Designing a minibinder for Mediator subunit 22

The target is Mediator of RNA polymerase II transcription subunit 22 from the suzukii subgroup, possibly a single domain of it.

Target sequence: MANTPQAKHALLMSFKSQLSADVSSMLVNFEEILKMACRDRNGQIQETTQYEIDALEMQVRAANVVRAADSLMKLVNDLKEYHILNDFPGIDEELKKNCELLQAKTVEYDEKIGKLAQDMADELVALEEEFYEYGSRNLD

Starting binder: DDDDDDRDDRQRRAEAAARRRPAAPLRAALAAVAGRGGGSPATEVLVLMLRLLIRAITSPDDERRRRFAEILLRWLRRFAEII

The two are predicted to dock like this:
Amino acid sequence: MANTPQAKHALLMSFKSQLSADVSSMLVNFEEILKMACRDRNGQIQETTQYEIDALEMQVRAANVVRAADSLMKLVNDLKEYHILNDFPGIDEELKKNCELLQAKTVEYDEKIGKLAQDMADELVALEEEFYEYGSRNLD
Amino acid sequence: DDDDDDRDDRQRRAEAAARRRPAAPLRAALAAVAGRGGGSPATEVLVLMLRLLIRAITSPDDERRRRFAEILLRWLRRFAEII
């Protein structure tokens, strides 16, 4: 029963929905952590109660980020395993076309995510060089 | 007279408090993500995001924190658009 074409199509749609939910959860928690970290204090004496409230929220948001990342990595792994399982001989022509489309999407995602990772790494290097110059100052 | 010493102490406390922001859960998450992914592009994106997030929450400099936050939010938006 779980191997029918309708069940496999429903599983594929579920993967995409769950991936989007995991990314949205990570985005929300990242935004809240960043809002907390960038809250303007204006040099005022920080209240101990407010510091403790922020620390507790940070811990909760960090745990939520871990949970979303773990779920995301599991879903990505499941997608790759689904691709492998559908490479059996004797597959119906309609299922074979769907598997080829999924394979093409998987390659497309890996290429786009790989380019993003490279852009992020390059930007981080440039950012660290900028702050190194500010931190050391050009004293000459 | 005594005000100058109090201001320096407050600045040192603020910097120490920023360093004590709870980065430990994020560092544990970074280690877990790095260990699971085996170098896939998605894992590398998550690792880089966590590294920048940790730097943002531990930075005592408001300008650096804002800068890290802007960059991280842009990375998150691009990642969400791909998925």

However plausible they seem, all structures and binding effects here are computed predictions, not measurements.

1. Can a mutant with R55D, R65I and F68L out-bind the starting design? Binder R55 forms a salt bridge with target E128, R65 hydrogen-bonds to the backbone of target A37, and F68 touches target L127. Result: No, it is predicted to fall short, so the start remains the incumbent, the best design so far. I65 and L68 keep their neighbours, but the hydrogen bond and salt bridge disappear. Putting an acid where arginine paired with a glutamate is a plausible cost.

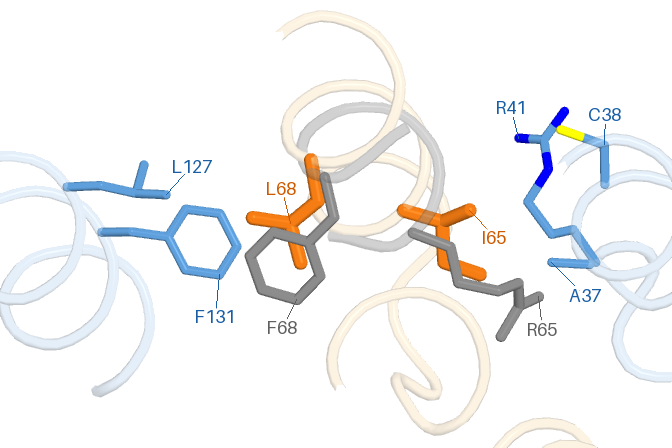
R65I and F68L near target A37, L127 and F131, with old side chains gray, new ones orange and target residues blue. Only one of the repeated predictions is pictured each time, with dashes for its possible hydrogen bonds; a bond that most other predictions lack is treated as absent in the text.

2. Can R7P and P25Q, in the binder's first helix, be regarded as beneficial? R7 has no lasting partner, and P25 rests against target Q59. Result: Yes, the pair is predicted to be beneficial and is carried forward. Q25 reaches target A62 as well as Q59, P7 grazes target I45, and binder Q11 now meets I45 and hydrogen-bonds to target Y51. Moving proline from within the helix to near its start may let it seat better.

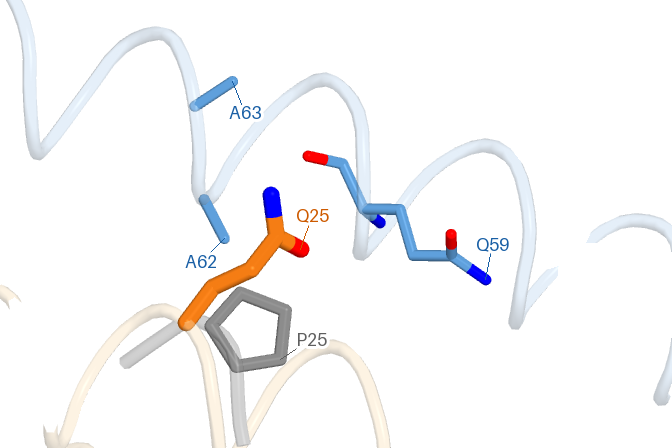
P25Q beside target Q59, A62 and A63.

3. Is W75N, in the third helix, worth making? The tryptophan lies against target M120 and hydrogen-bonds to target E123. Result: Probably, yes. A gain in binding is predicted, and this mutant becomes the incumbent. Asparagine keeps both partners and adds target L116, while binder R51 and L52 reach target L124. The smaller side chain may let the helices settle closer while still offering E123 a hydrogen bond.

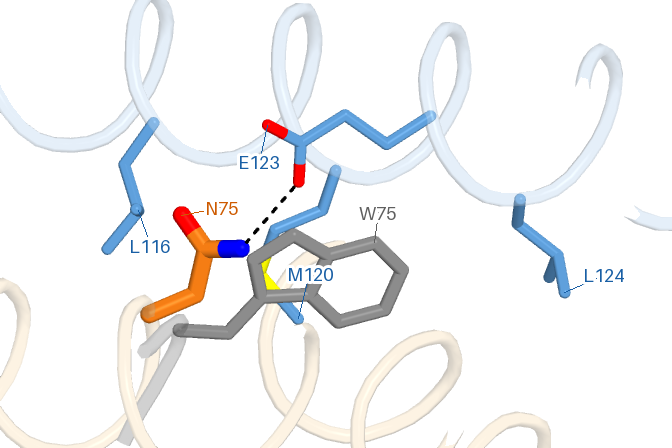
W75N among target L116, M120, E123 and L124.

4. Can the F68Y mutant out-bind the incumbent? Binder F68 now nestles among target L124, L127, E128 and F131. Result: No, it ties in the prediction, and F68 stays. Tyrosine keeps all four neighbours and hydrogen-bonds to E128, while binder L52 loses L124. The shared ring seems to do the work, since an exposed hydrogen bond often merely replaces one with water.

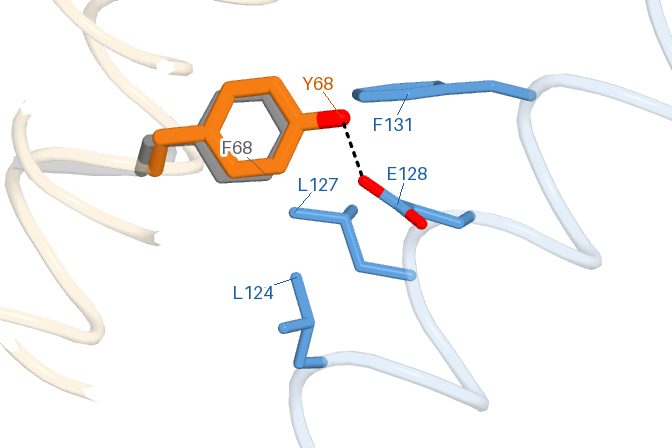
F68Y with target L124, L127, E128 and F131.

5. Do P22L, R36K and A69S benefit engagement of the target? Binder P22 sits against target A55, M58 and Q59, R36 pairs with target D70, and A69 touches target L34. Result: No, they are predicted to be detrimental. K36 keeps the salt bridge and S69 keeps L34, but L22 retains only M58, and binder Q11 and R19 lose hydrogen bonds. Leucine may fit less snugly than compact proline, though its effect is not isolated.

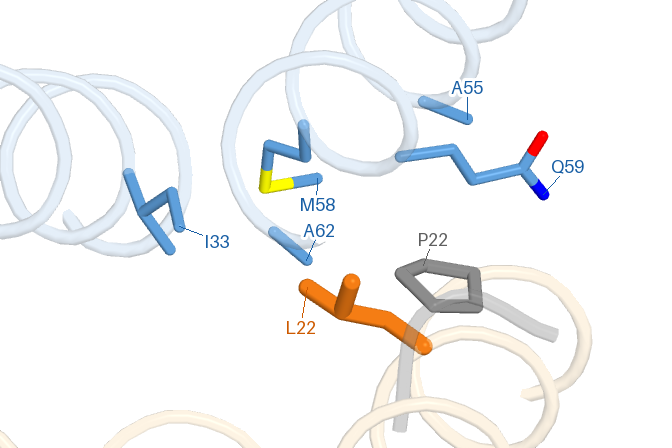
P22L near target A55, M58 and Q59.

6. What about E15Y, R66V and F68L: are they worth it? Binder E15 pairs with target R41 and touches Y51, R66 leans on target C38, and F68 occupies the patch around target L127. Result: Probably not; binding is predicted to fall. Y15 spreads over target D40, I45, Y51 and D54 but gives up the salt bridge. V66 only brushes the target, and L68 keeps L127 alone. The extra surface at 15 apparently cannot repay these losses.

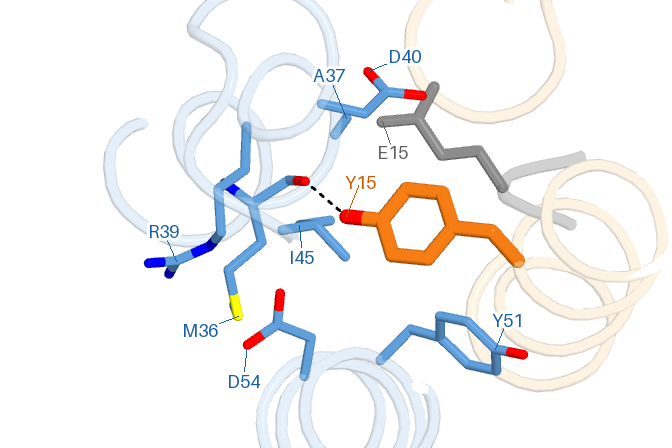
E15Y with target D40, I45, Y51 and D54.

7. Can a mutant carrying R19H, L52F and L73Y out-bind the incumbent? Binder R19 hydrogen-bonds to the backbone of target M36 and touches A37 and M58. L52 meets target L124, and L73 meets target E31 and L34. Result: No, it falls short in the model. H19 keeps only M58 and Y73 only E31, although F52 adds target M120 and E123. Histidine probably lacks the reach for the backbone bond, and the new rings may also crowd the interface.

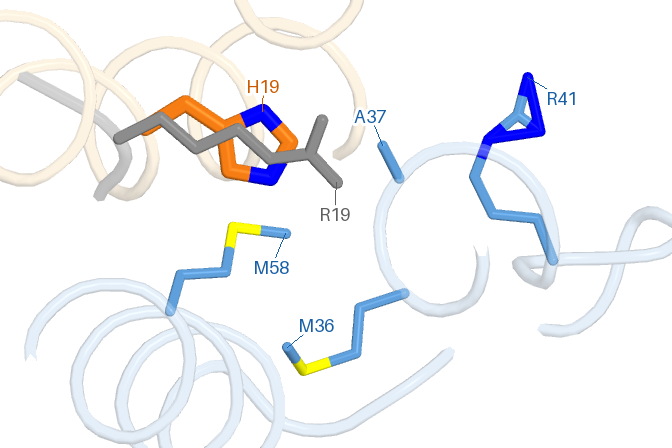
R19H near target M36, A37, R41 and M58.

8. Can F79W be regarded as beneficial? Binder F79, late in the third helix, sits among target V23, L72, I113 and L116. Result: No, it is predicted to be detrimental. Tryptophan keeps V23 and L116 and gains target M26, but loses L72 and I113. This lone replacement suggests a hydrophobic pocket that suits phenylalanine and forces a larger ring to shift.

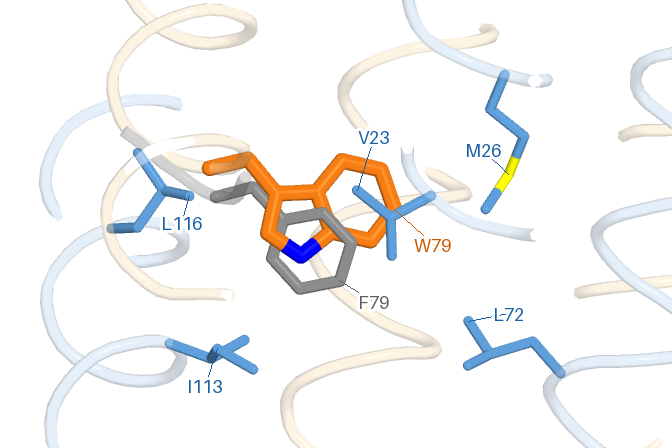
F79W among target V23, M26, L72, I113 and L116.

9. Are A14F, R36S and I71L worth making together? Binder A14 touches target Y51, R36 bridges to target D70, and I71 lies along target E123 and L127. Result: Probably not; weaker binding is expected. F14 finds no new partner, S36 is too short and uncharged to keep the bridge, and L71 lets go of L127. Either loss could explain the decline.

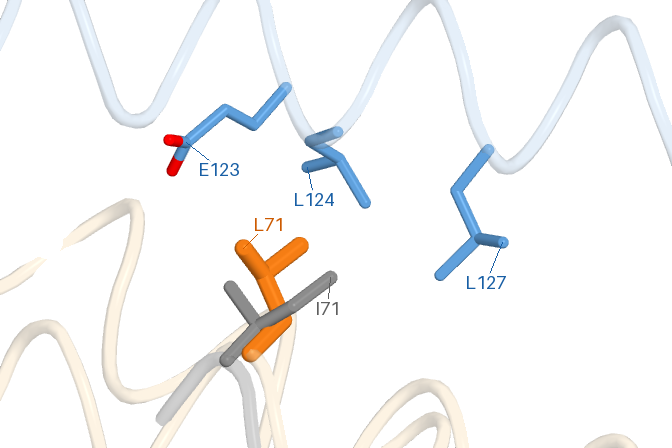
I71L beside target E123, L124 and L127.

10. Can the mutant with L48E and M49I, both in the second helix, out-bind the incumbent? L48 covers target A117, M120 and A121, and M49 touches target F30 and M120. Result: No, it is predicted to fall far short. I49 keeps both partners, while E48 loses A117. The likeliest cause is a charge pressed against a nonpolar surface with nothing to pair with, though branching at 49 may contribute.

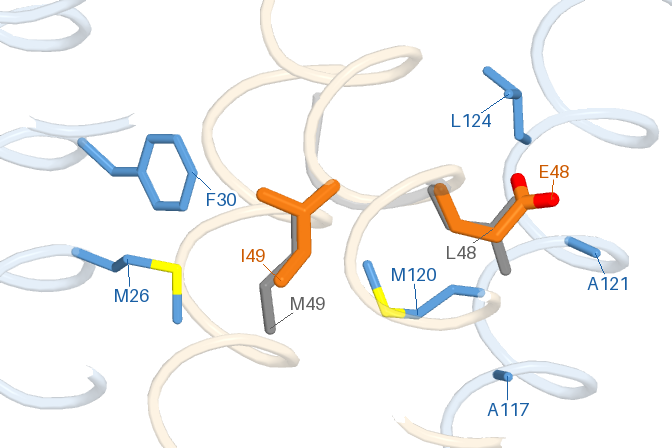
L48E and M49I near target F30, A117, M120 and A121.

11. Do A29S, A42L and L52M help the binder engage the target? Binder A29 only grazes target V66, A42 only grazes target I113, and L52 touches target L124. Result: Yes, they are predicted to be beneficial, and all three join the incumbent. S29 settles against V66, L42 reaches target L72, M73 and V76, and M52 spans target M120 and L124. Binder R21 also gains a salt bridge to target E52. Filling hydrophobic space at 42 is an attractive explanation, but the three share the credit.

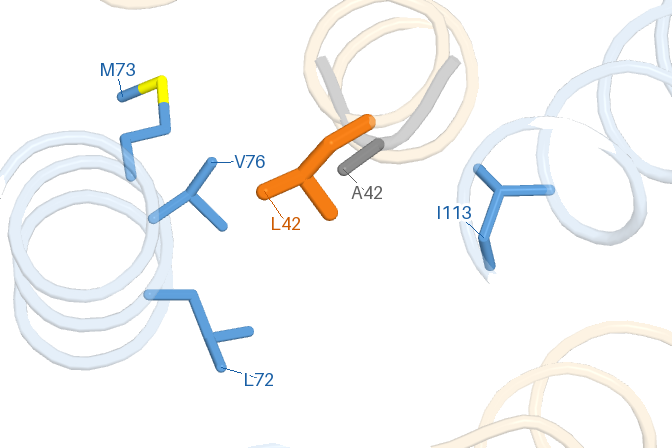
A42L with target L72, M73, V76 and I113.

12. Is it worth trying A18K with R67V? Binder A18 sits against target Y51 and E52, while R67 touches target L127 and F131 and pairs with E130. Result: Probably not; a drop in binding is predicted. K18 hydrogen-bonds to the backbone of target M36, but binder R19 loses its own bond there and R21 loses its salt bridge. V67 keeps only the nonpolar contacts. The long lysine may displace its neighbours.

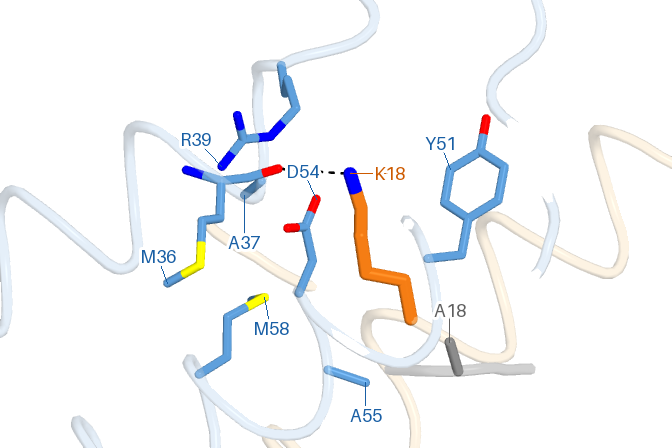
A18K near target M36, Y51, D54 and A55.

13. Can a mutant with D8E, Q25R and L48I out-bind the incumbent? Binder D8 brushes target G43 and I45, Q25 hydrogen-bonds to both backbone and side chain of target Q59, and L48 covers target A117, M120 and A121. Result: No, it is computed to fall short. E8 drifts free and I48 keeps its partners. R25 still touches Q59 but makes neither hydrogen bond, which suggests that glutamine's amide suits this spot better.

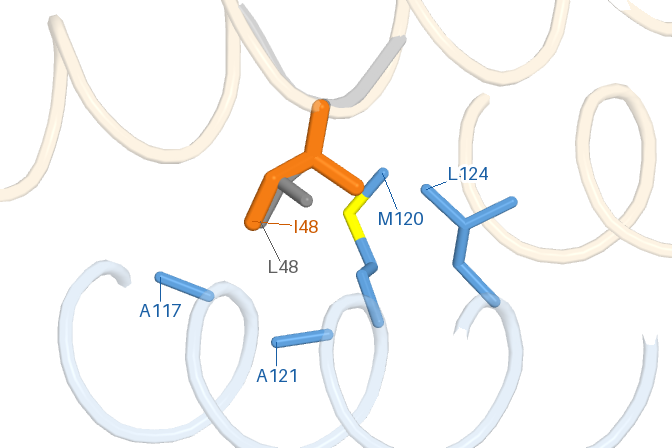
L48I with target A117, M120, A121 and L124.

14. Can L50M and R66T be regarded as beneficial? Binder L50 makes glancing contact with target V65, and R66 rests on target C38. Result: No, they are predicted to be inconsequential, and neither is kept. M50 skims target V66, and T66 only skims C38. Both positions seem peripheral, which makes R66V a less likely culprit in mutant 6.

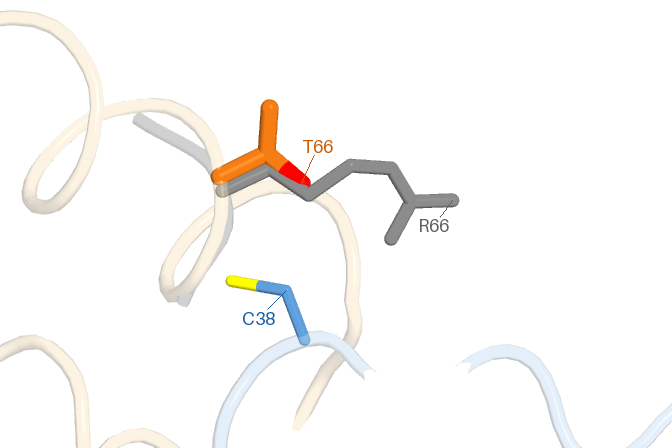
R66T beside target C38.

15. Would R67G and L73R be worth it? Binder R67 lies on target L127 and F131 and bridges to E130, while L73 touches target E31 and L34. Result: Not for binding; no change is expected, and the incumbent stands. G67 gives up the bridge and most of its contact, while R73 pairs with E31 and keeps L34. The effects may cancel, or both may be small. If the E130 bridge is dispensable, A18K looks more suspect in mutant 12.

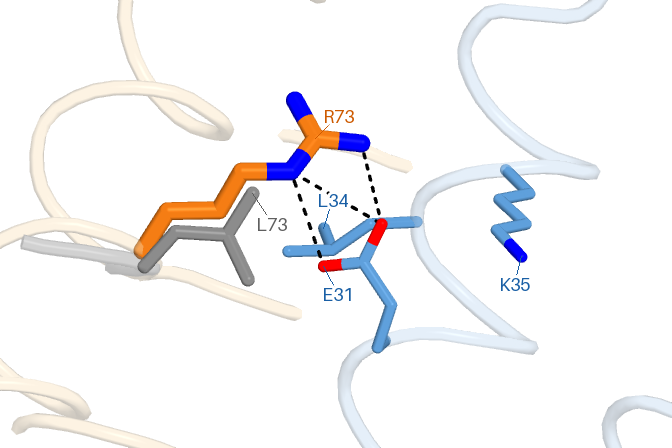
L73R near target E31, L34 and K35.

16. Can the I54K mutant out-bind the incumbent? Binder I54, in the second helix, has no persistent partner on the target. Result: No, a tie is predicted, and I54 stays. Lysine finds no partner either, and a few contacts elsewhere lapse without evident cost. The position probably tolerates charge because it lies outside the contact surface.

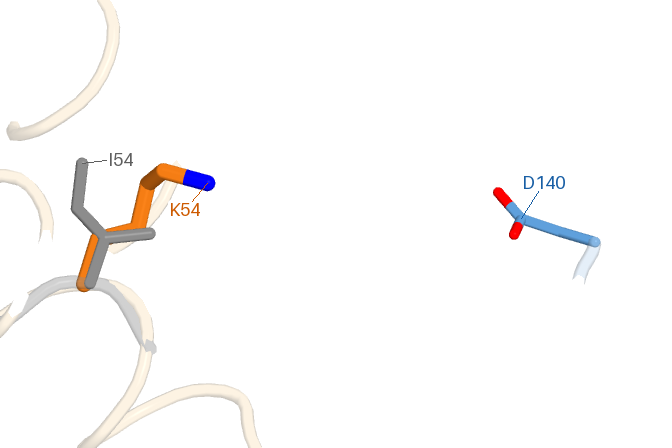
I54K with target D140.

17. Are P7M and L76I beneficial for engaging the target? Binder P7 touches target I45, and L76 lies against target L27 and F30. Result: No, the model finds them inconsequential, so they are set aside. M7 leaves the target, while I76 keeps both hydrophobic partners. Proline at 7 thus seems dispensable, hinting that P25Q mattered more in mutant 2.

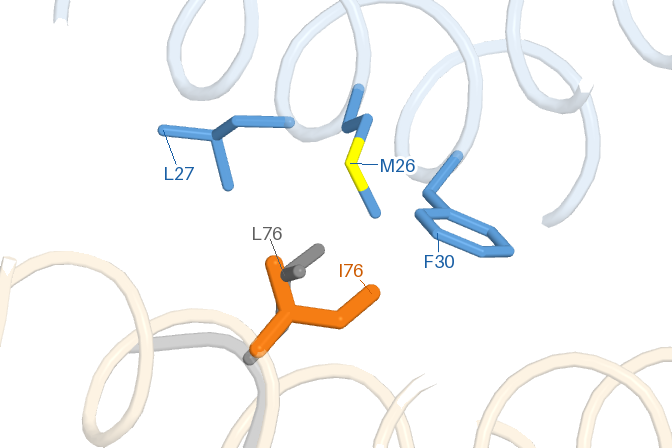
L76I with target M26, L27 and F30.

18. Is the combination of V33L, T58R and F68N worth it? Binder V33 touches target M73, T58 makes no regular contact, and F68 sits among target L124, L127, E128 and F131. Result: Probably not; binding is predicted to weaken. L33 adds target A69 and R58 stays unengaged, but N68 merely brushes L127. Every mutant lacking a ring at 68 has fared worse, which points to that loss, although each carries other replacements.

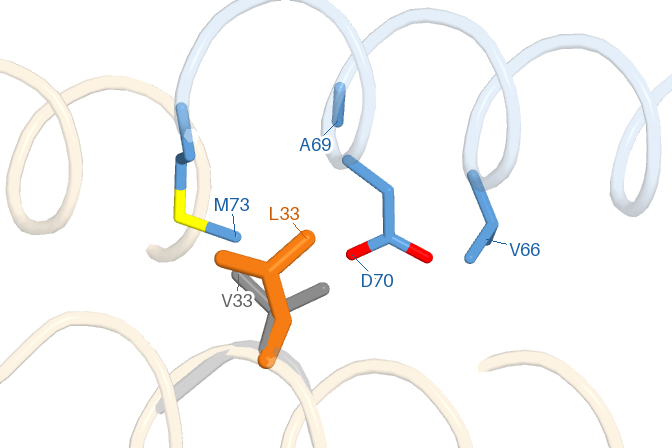
V33L near target V66, A69, D70 and M73.

19. Can the M52I mutant out-bind the incumbent? Binder M52 spans target M120 and L124. Result: No, it ties in the prediction, and methionine stays. Isoleucine keeps only L124, so the reach to M120 appears to matter little. That shifts the likely credit in mutant 11 toward A42L or A29S.

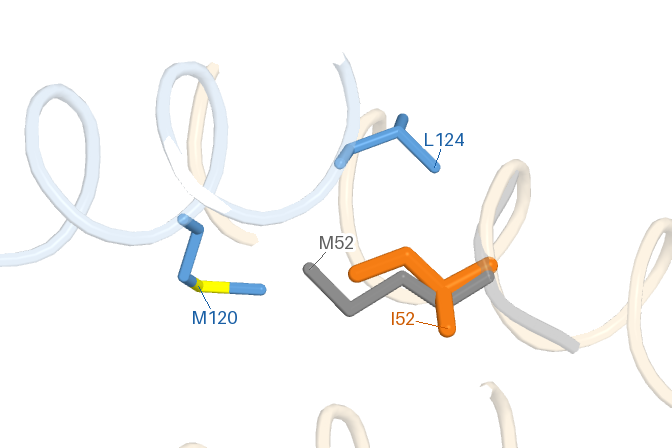
M52I beside target M120 and L124.

The best design overall is mutant 11, which carries R7P, P25Q, A29S, A42L, L52M and W75N and is predicted to bind far better than the start.

Final binder: DDDDDDPDDRQRRAEAAARRRPAAQLRASLAAVAGRGGGSPLTEVLVLMLRMLIRAITSPDDERRRRFAEILLRNLRRFAEII

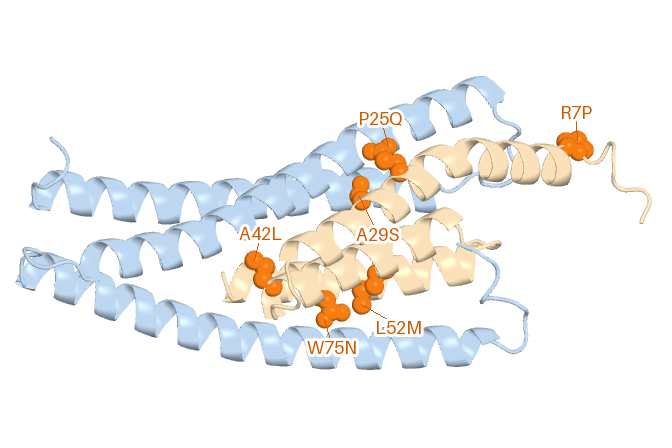
The final complex, with the target pale blue, the binder pale orange and side chains that differ from the start as orange spheres.

What does this target want? The predictions favor a broad hydrophobic face with well-fitted side chains: leucine at binder 42 for target L72, M73 and V76, a nonpolar residue at 48 for target A117, M120 and A121, an aromatic ring at 68 near target L127 and F131, and phenylalanine at 79 near target I113 and L116. Aliphatic side chains at binder 49, 53, 72 and 76 cover target F30 and its neighbours.

Around that face, the predictions favor asparagine over tryptophan at binder 75, beside target E123. Less certainly, they favor glutamine at 25 for target Q59, compact residues at 18 and 22, arginine at 19 for the backbone of target M36, and positive charges at 36 and 55 for target D70 and E128. Binder positions 7, 50, 54 and 66 appear tolerant. The predictions argue against charge at 48, extra bulk at 79, losing the ring at 68, and new contacts that displace existing ones.